Researcher: The target is RedD from Stigmatella, possibly just one domain of it. Where does the binder sit?

Modeller: Across the target's helices and an adjoining strand and loops. Structures and outcomes here are computed, not measured, with each mutation judged by how a predicted interface responds.

Researcher: The target sequence is: MLKECNVLLVDSEDAELGATGTMLSGHFQLRLANSGETALGLLEKQSFDVLCTNLKLPRRNGLQLLRLASGFHPQIASVLIADNREYWECCAPQERQGTFSLLFKPFTPDELISTIWRAMAMVNLKRALANNSQSREKPRRLEQLPPTPSDLVTP

The starting design, a 74-residue helical minibinder, is: SAEEKINKHRKELHALLNKKFEEFMDLVSKTTDPEVIELLFDIYDDQTGKLIKSYVKLAPELLEEEAAEEAEEN

This is the structural model for those sequences.
């Protein structure tokens, strides 16, 4: 049996949170949070594979939330959802994408699912590389990489 | 309109990000050398970062053009 992916979805706008949650329904094991504080509380109580957050959040924005979460949960995949104007104004064009996968509004369900998959695949690759560089064991093949989205997703 | 152009470019960006990721993973699948994989990741990160930067700069440029055209019509 394939393990179902656990996604924490964060958005302070209830209508957007519900709509995005509906896009992911049936694809992932999903939890919703309407604030960064609620999201951090959930991260302390259970394991998640992916943190997917809107950039615009009160008090601590989504990028700050991702940085905090990655500090406590280095194996968590990170997805940032943003309006292009908000991202341009907030986040200087120099922000590296290697710490998160970025998705701009509006998007289709397929675009969101693909972005989550990319984020997961990237974290798994970085974890495999870190294990090889720290191990005295012989190098292993990268057969542990996740399958491509086209292999996992049926129409 | 500026919004329509921004929406077109956004869809193109999302498709390009997927394409660049697929190319990256294909190249990674052809090697076991961690140093080569790190280099491939750096190239992927640089390419996608440039694509994103180009897209996010587009919206203010198009909105400024639309505002200037409206001002001249008055």
């Amino acid at each position: 049996m394939l393990k179902e992916c656990n996604v924490l979805l964060v958005d302070s706008e209830d209508a957007e949170l519900g709509a995005t949650g509906t896009m992911l329904s049936g694809h992932f094991q999903l939890r919703l949070a309407n604030s960064g504080e609620t999201a951090l509380g959930l991260l302390e109580k259970q394991s998640f594979d992916v943190l997917c957050t809107n950039l615009k959040l009160p008090r601590r924005n989504g990028l700050q939330l991702l940085r905090l979460a990655s500090g406590f949960h280095p194996q968590i995949a990170s997805v940032l959802i943003a309006d292009n104007r908000e991202y341009w104004e907030c986040c200087a064009p120099q922000e590296r994408q290697g710490t998160f996968s970025l998705l701009f509004k509006p998007f289709t369900p397929d675009e969101l699912i693909s972005t989550i998959w990319r984020a997961m695949a990237m974290v798994n690759l970085k974890r495999a590389l870190a294990n090889n560089s720290q191990s005295r064991e012989k190098p292993r093949r990268l057969e542990q990489l996740p399958p491509t989205p086209s292999d996992l997703v049926t129409p | 309109s500026a919004e329509e152009k921004i929406n077109k470019h956004r869809k193109e960006l999302h498709a390009l990000l997927n394409k660049k990721f697929e190319e990256f993973m294909d190249l990674v699948s052809k090697t076991t050398d961690p140093e080569v994989i790190e280099l491939l990741f750096d190239i992927y990160d640089d390419q996608t970062g440039k694509l994103i930067k180009s897209y996010v700069k587009l919206a203010p440029e198009l909105l400024e053009e639309e505002a200037a055209e409206e001002a001249e019509e008055n």

Residues we name up to 74 are the binder's, and higher numbers are the target's. What does H14N do? His14, in the first helix, lies against Leu103, Phe104 and Glu111, hydrogen-bonding to Glu111 and the Phe104 backbone.

Modeller: It is predicted to weaken binding, so the starting design remains the running best. Asn14 keeps only the Glu111 hydrogen bond, probably because the small amide cannot cover the strand as the ring does.

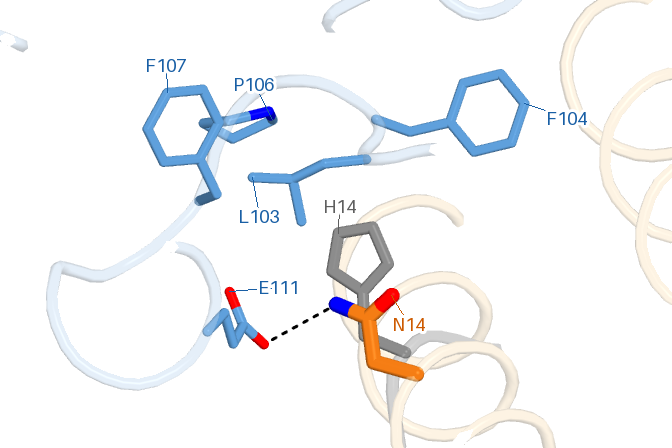
H14N near the target's Leu103, Phe104 and Glu111, with the old side chain gray, the new one orange and target residues blue. Throughout, dashed lines are the polar contacts of just the one model drawn; a bond that most other predictions lack is treated as absent in the text.

Researcher: And I37M+T48Y, in the second helix? Ile37 rests on Leu125 and Leu129, while Thr48 has no lasting partner.

Modeller: The prediction is essentially unchanged, so neither is kept. Met37 retains only Leu129, Tyr48 hydrogen-bonds to the Leu102 backbone, and His14 slips off the strand. Gains and losses may cancel.

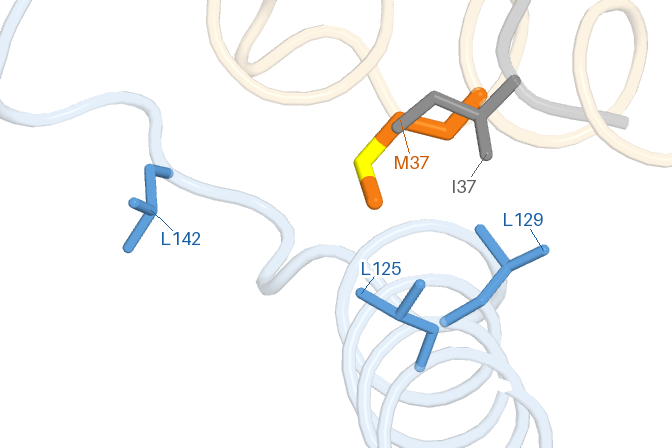
I37M beside the target's Leu125 and Leu129.

Researcher: What about L63D? Leu63 only grazes the target's Arg85.

Modeller: That is computed to be favorable and becomes the running best. Asp63 forms a salt bridge with Arg85, as does the binder's Glu3. A carboxylate likely suits this positive neighbor better than a hydrocarbon.

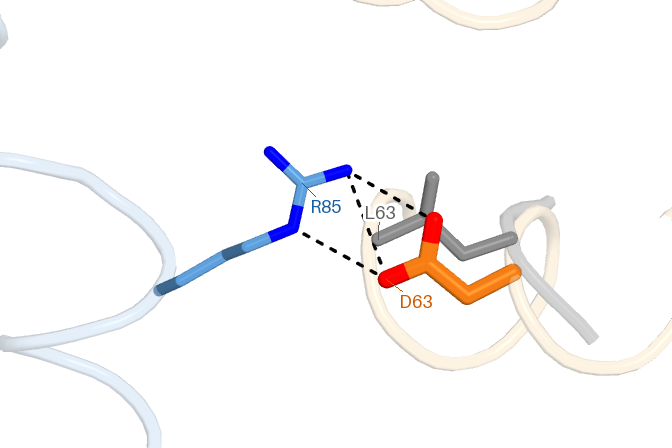
L63D by the target's Arg85, with the old binder laid onto the new pose.

Researcher: How about F41I+G49D? Phe41 contacts Met122 and Lys126, and Gly49 makes no regular contact.

Modeller: This candidate comes out ahead in the prediction, and both mutations carry forward. Ile41 adds Leu125, while Asp49 meets Arg96 and Gln97 and hydrogen-bonds to the Gln97 backbone. Reaching that loop plausibly helps, though the credit cannot be divided.

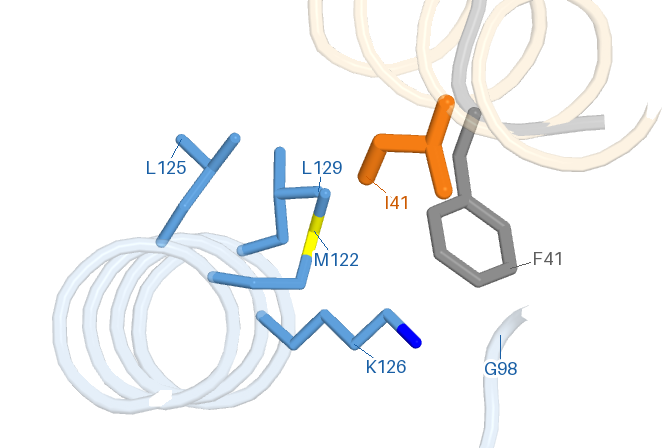
F41I among the target's Met122, Leu125 and Lys126.

Researcher: What happens with D33E+Y55W? Asp33, in the binder's loop, has no settled partner, and Tyr55 sits against Asn84 and Phe104.

Modeller: The pair underperforms in silico and is dropped. Glu33 stays unengaged and Trp55 keeps the same neighbors. The larger ring might fit awkwardly, but the contacts offer no clear explanation.

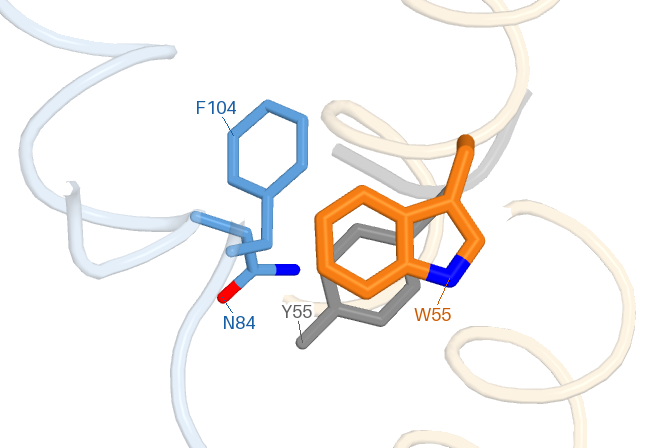
Y55W next to the target's Asn84 and Phe104.

Researcher: Take L13A+D49G. Leu13 leans on Phe104, and Asp49 holds the Arg96 and Gln97 loop.

Modeller: Expect a weaker binder, so the running best stands. Both positions lose touch with the target, and Lys53 loses a hydrogen bond to the Glu95 backbone. Either shortening could be responsible.

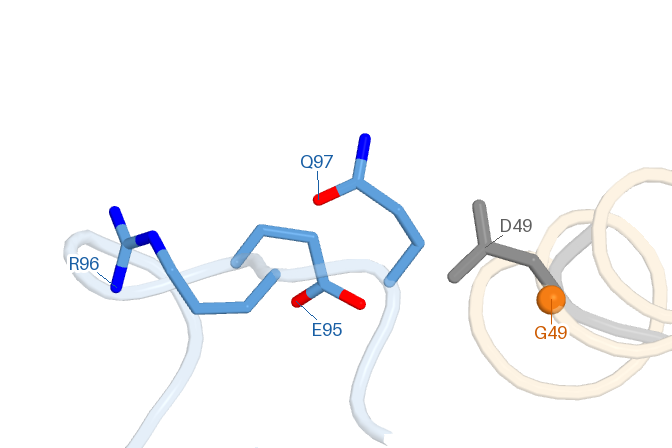
D49G by the target's Glu95, Arg96 and Gln97.

Researcher: And P34D+P60H? Pro34 brushes Leu129, and Pro60 lies on Trp88.

Modeller: Together they are predicted to strengthen binding, giving a new running best. Asp34 contacts Leu129, hydrogen-bonds to Asn132 and forms a salt bridge with Arg141. His60 stays on Trp88 and adds a hydrogen bond. Either may help by supplying polar groups that proline lacks.

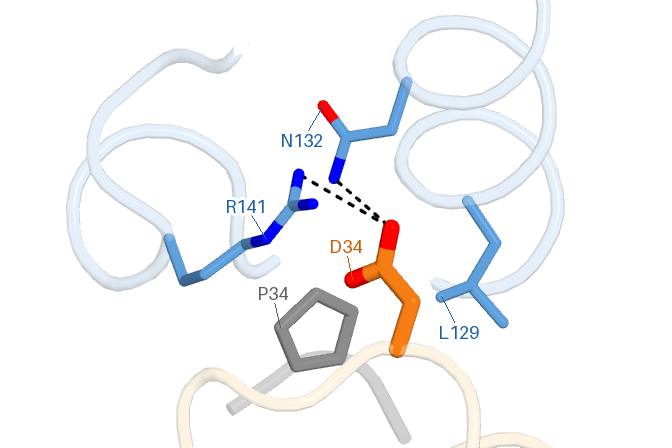
P34D with the target's Leu129, Asn132 and Arg141.

Researcher: What of E3D+D46Y? Glu3 pairs with Arg85, while Asp46 hardly reaches Arg96.

Modeller: They come out level in the prediction and are left aside. Asp3 keeps the salt bridge, so either acid seems to serve, and Tyr46 finds no partner. The bridge from Asp34 to Arg141 disappears without evident cost.

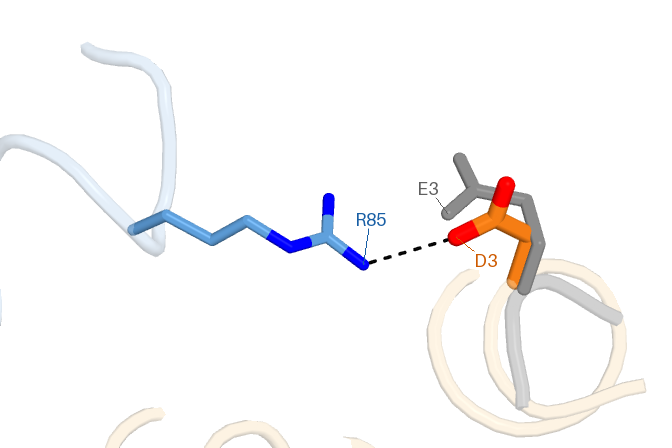
E3D near the target's Arg85.

Researcher: What does D49E do? Asp49 lies against Arg96 and Gln97.

Modeller: It is computed to be neutral, so aspartate stays. Glu49 touches only Gln97, suggesting that the Arg96 contact is dispensable.

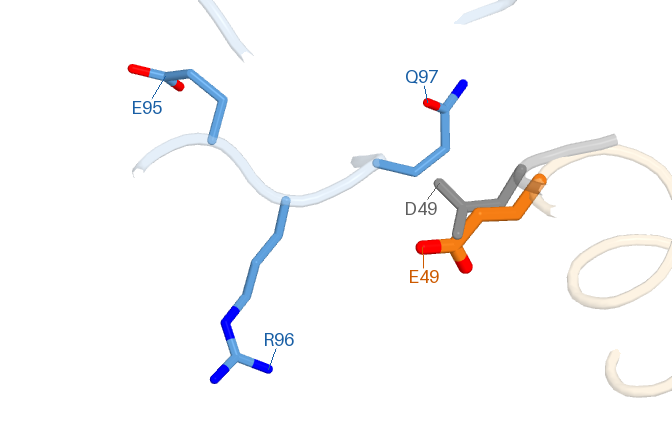
D49E beside the target's Arg96 and Gln97.

Researcher: And the same swap at Asp46, D46E, where contact with Arg96 is marginal?

Modeller: Predicted binding holds steady, and it isn't adopted. Even the longer acid forms no lasting contact, so this position probably contributes little.

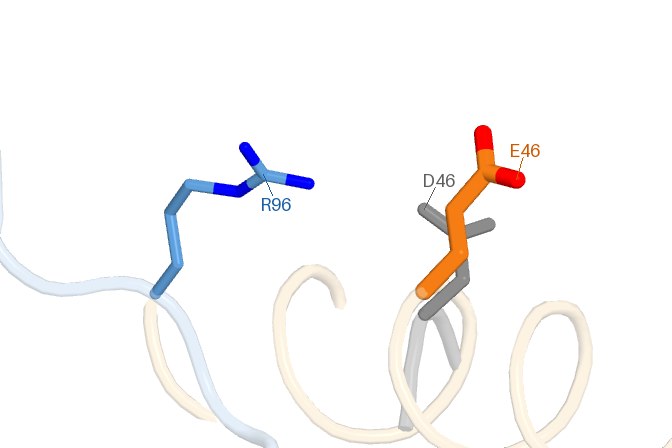
D46E near the target's Arg96.

Researcher: How does M25V+T32I fare? Met25 has no regular partner, and Thr32, in the loop, touches Arg141.

Modeller: It performs about equally in silico and is passed over. Neither new side chain engages the target, and Asp34 again loses its salt bridge. The contacts with Arg141 appear expendable.

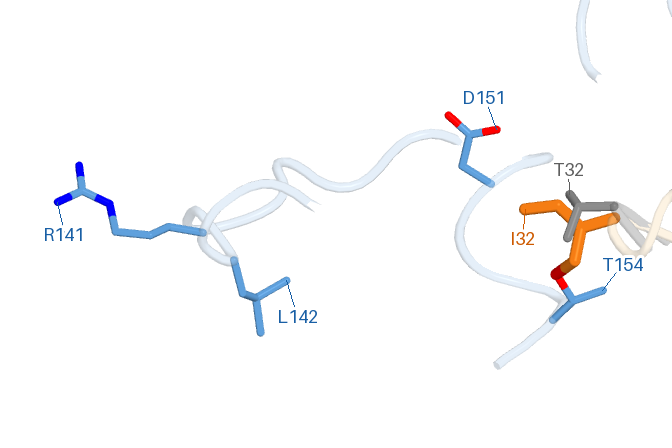
T32I near the target's Arg141 and Leu142.

Researcher: What about N18Q? Asn18 hydrogen-bonds to the target's Arg118.

Modeller: No real change is predicted, so Asn18 remains. Gln18 makes the same bond, presumably because flexible arginine accommodates either amide.

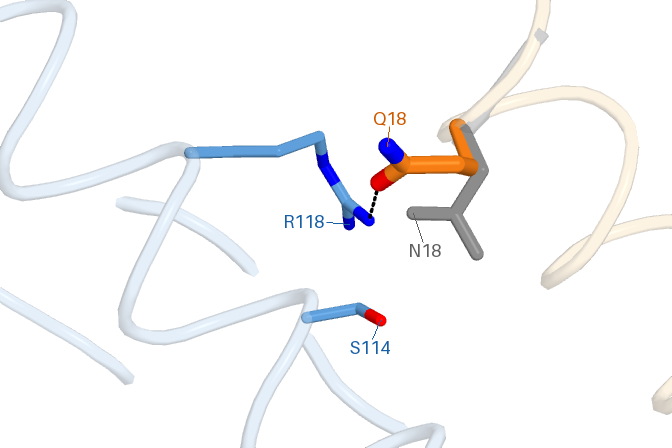
N18Q with the target's Ser114 and Arg118.

Researcher: Consider I41T. Ile41 nestles against Met122, Leu125 and Lys126.

Modeller: The prediction is a tie, and isoleucine stays. Thr41 keeps only Lys126, but Phe21 regains Met122, Glu38 reaches Leu129 and Asp45 forms a salt bridge with Lys126. Those neighbors may compensate.

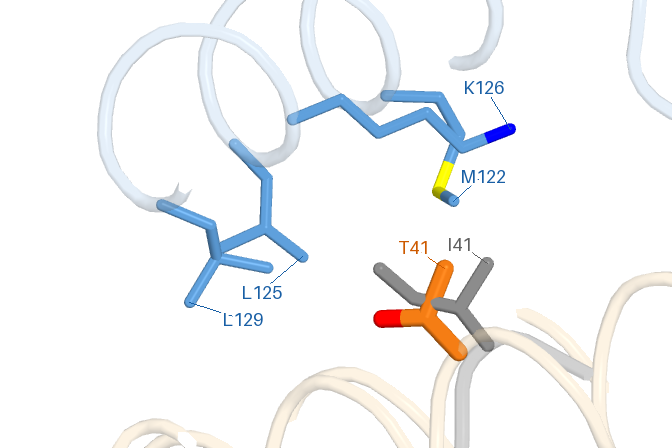
I41T among the target's Met122, Leu125 and Lys126.

Researcher: And T32G+Y55F? Thr32 meets Arg141, and Tyr55 meets Asn84 and Phe104.

Modeller: This is expected to bind about as well, leaving the running best in place. Gly32 loses its contact, while Phe55 retains both neighbors. The tyrosine hydroxyl seems unnecessary.

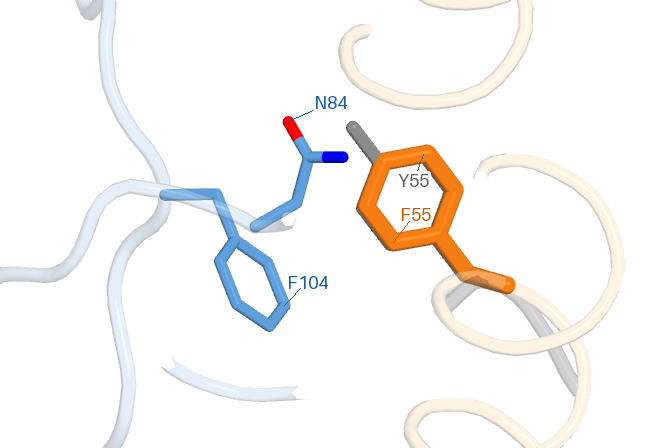
Y55F beside the target's Asn84 and Phe104.

Researcher: What about F21P+D34E? Phe21 rests on Arg118 and Ala121, and Asp34 engages Leu129, Asn132 and Arg141.

Modeller: It falls far behind in the prediction and is discarded. No reliable pose emerges, so new contacts cannot be read. Proline removes an aromatic ring and a backbone hydrogen bond in mid-helix, making it the likelier cause, though neither mutation is tested alone.

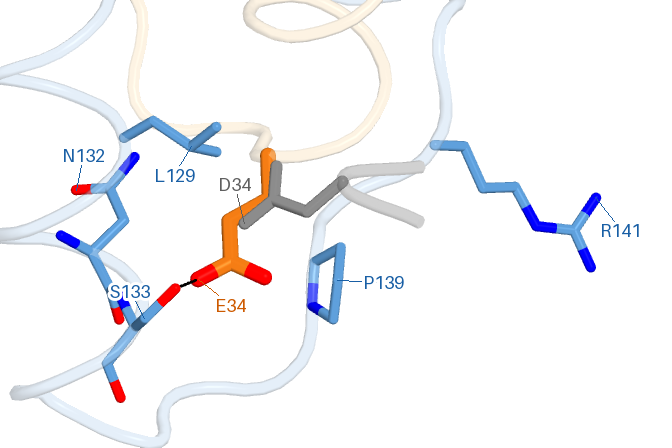
D34E with the target's Leu129, Asn132 and Arg141.

Researcher: How about N18L+Y44F? Asn18 bonds to Arg118, and Tyr44 lies on Met122.

Modeller: The computed effect is negligible, and neither carries forward. Leu18 trades the hydrogen bond for contact with Val153, and Phe44 stays on Met122. Neither polar group looks essential.

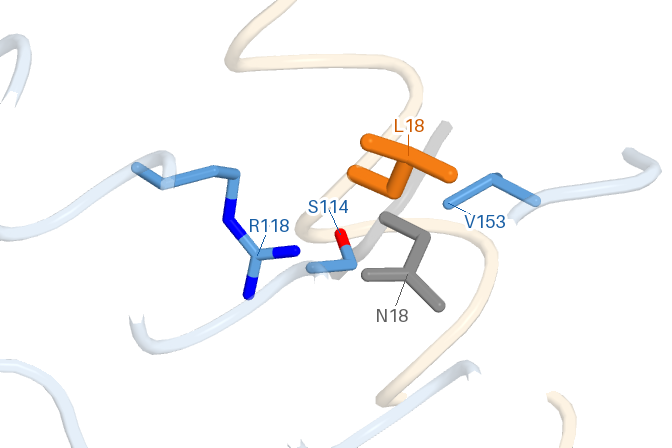
N18L near the target's Arg118 and Val153.

Researcher: And R10E+D63Y? Arg10 runs along Phe104, Lys105 and Pro106, hydrogen-bonding to the Pro106 backbone. Asp63 pairs with Arg85.

Modeller: That is computed to be unfavorable and is set aside. Glu10 loses Lys105 and the hydrogen bond, and His14 leaves Phe104. Tyr63 merely touches Arg85, which loses its salt bridges to both positions 3 and 63. Undoing that pairing probably hurts, and the charge reversal may too.

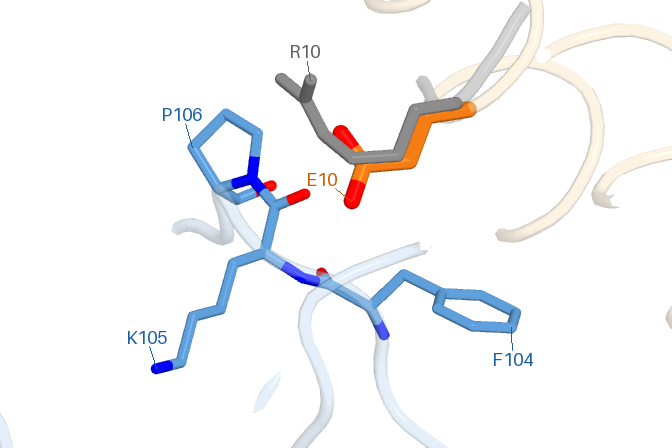
R10E by the target's Phe104, Lys105 and Pro106.

Researcher: What does L13M+D33N do? Leu13 contacts Phe104, and Asp33 skims Arg141.

Modeller: It is neither ahead nor behind in the prediction, so it isn't kept. Met13 still covers Phe104 and Asn33 is unengaged. His14 leaves the strand and bonds to Ser114 while Arg10 pairs with Glu111, so new contacts may offset lost ones.

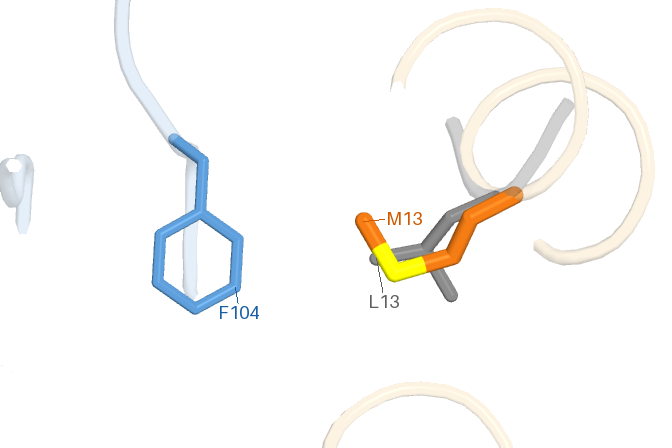
L13M against the target's Phe104.

Researcher: Which design is best overall?

Modeller: The one carrying P34D+F41I+G49D+P60H+L63D. It has a confidently modelled interface and is expected to be a much stronger binder than the start.

Its sequence is: SAEEKINKHRKELHALLNKKFEEFMDLVSKTTDDEVIELLIDIYDDQTDKLIKSYVKLAHELDEEEAAEEAEEN

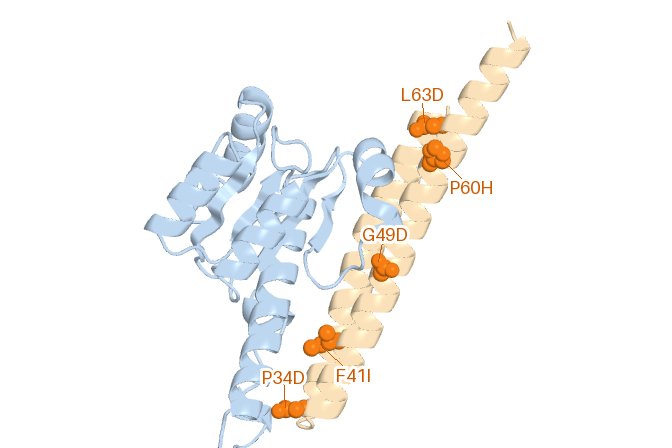
The whole final complex, with the target pale blue, the binder pale orange and side chains that differ from the start as orange spheres.

Researcher: So what does this target want from a binder?

Modeller: The predictions favor nonpolar cover over two patches. Binder positions 13, 52, 55 and 56 surround the target's Phe104, flanked by Arg10 and His14, with leucine or methionine at 13 and tyrosine or phenylalanine at 55. Positions 21, 24, 28, 37, 41 and 44 line the target helix from Arg118 to Leu129, though 41 tolerates threonine.

Around those patches, they favor polar partners, most clearly aspartate at 63 facing Arg85, joined by an acid at 3. An acid at 49 by Gln97, aspartate at 34 and histidine at 60 on Trp88 also fit, although each enters as part of a pair and the Arg141 salt bridge comes and goes. Positions 18, 32 and 46 look permissive.

The predictions argue against asparagine at 14. With less certainty, since these come from paired mutations, they argue against proline at 21, tryptophan at 55, trimming 13 and 49, reversing the charge at 10 and giving up the acid at 63.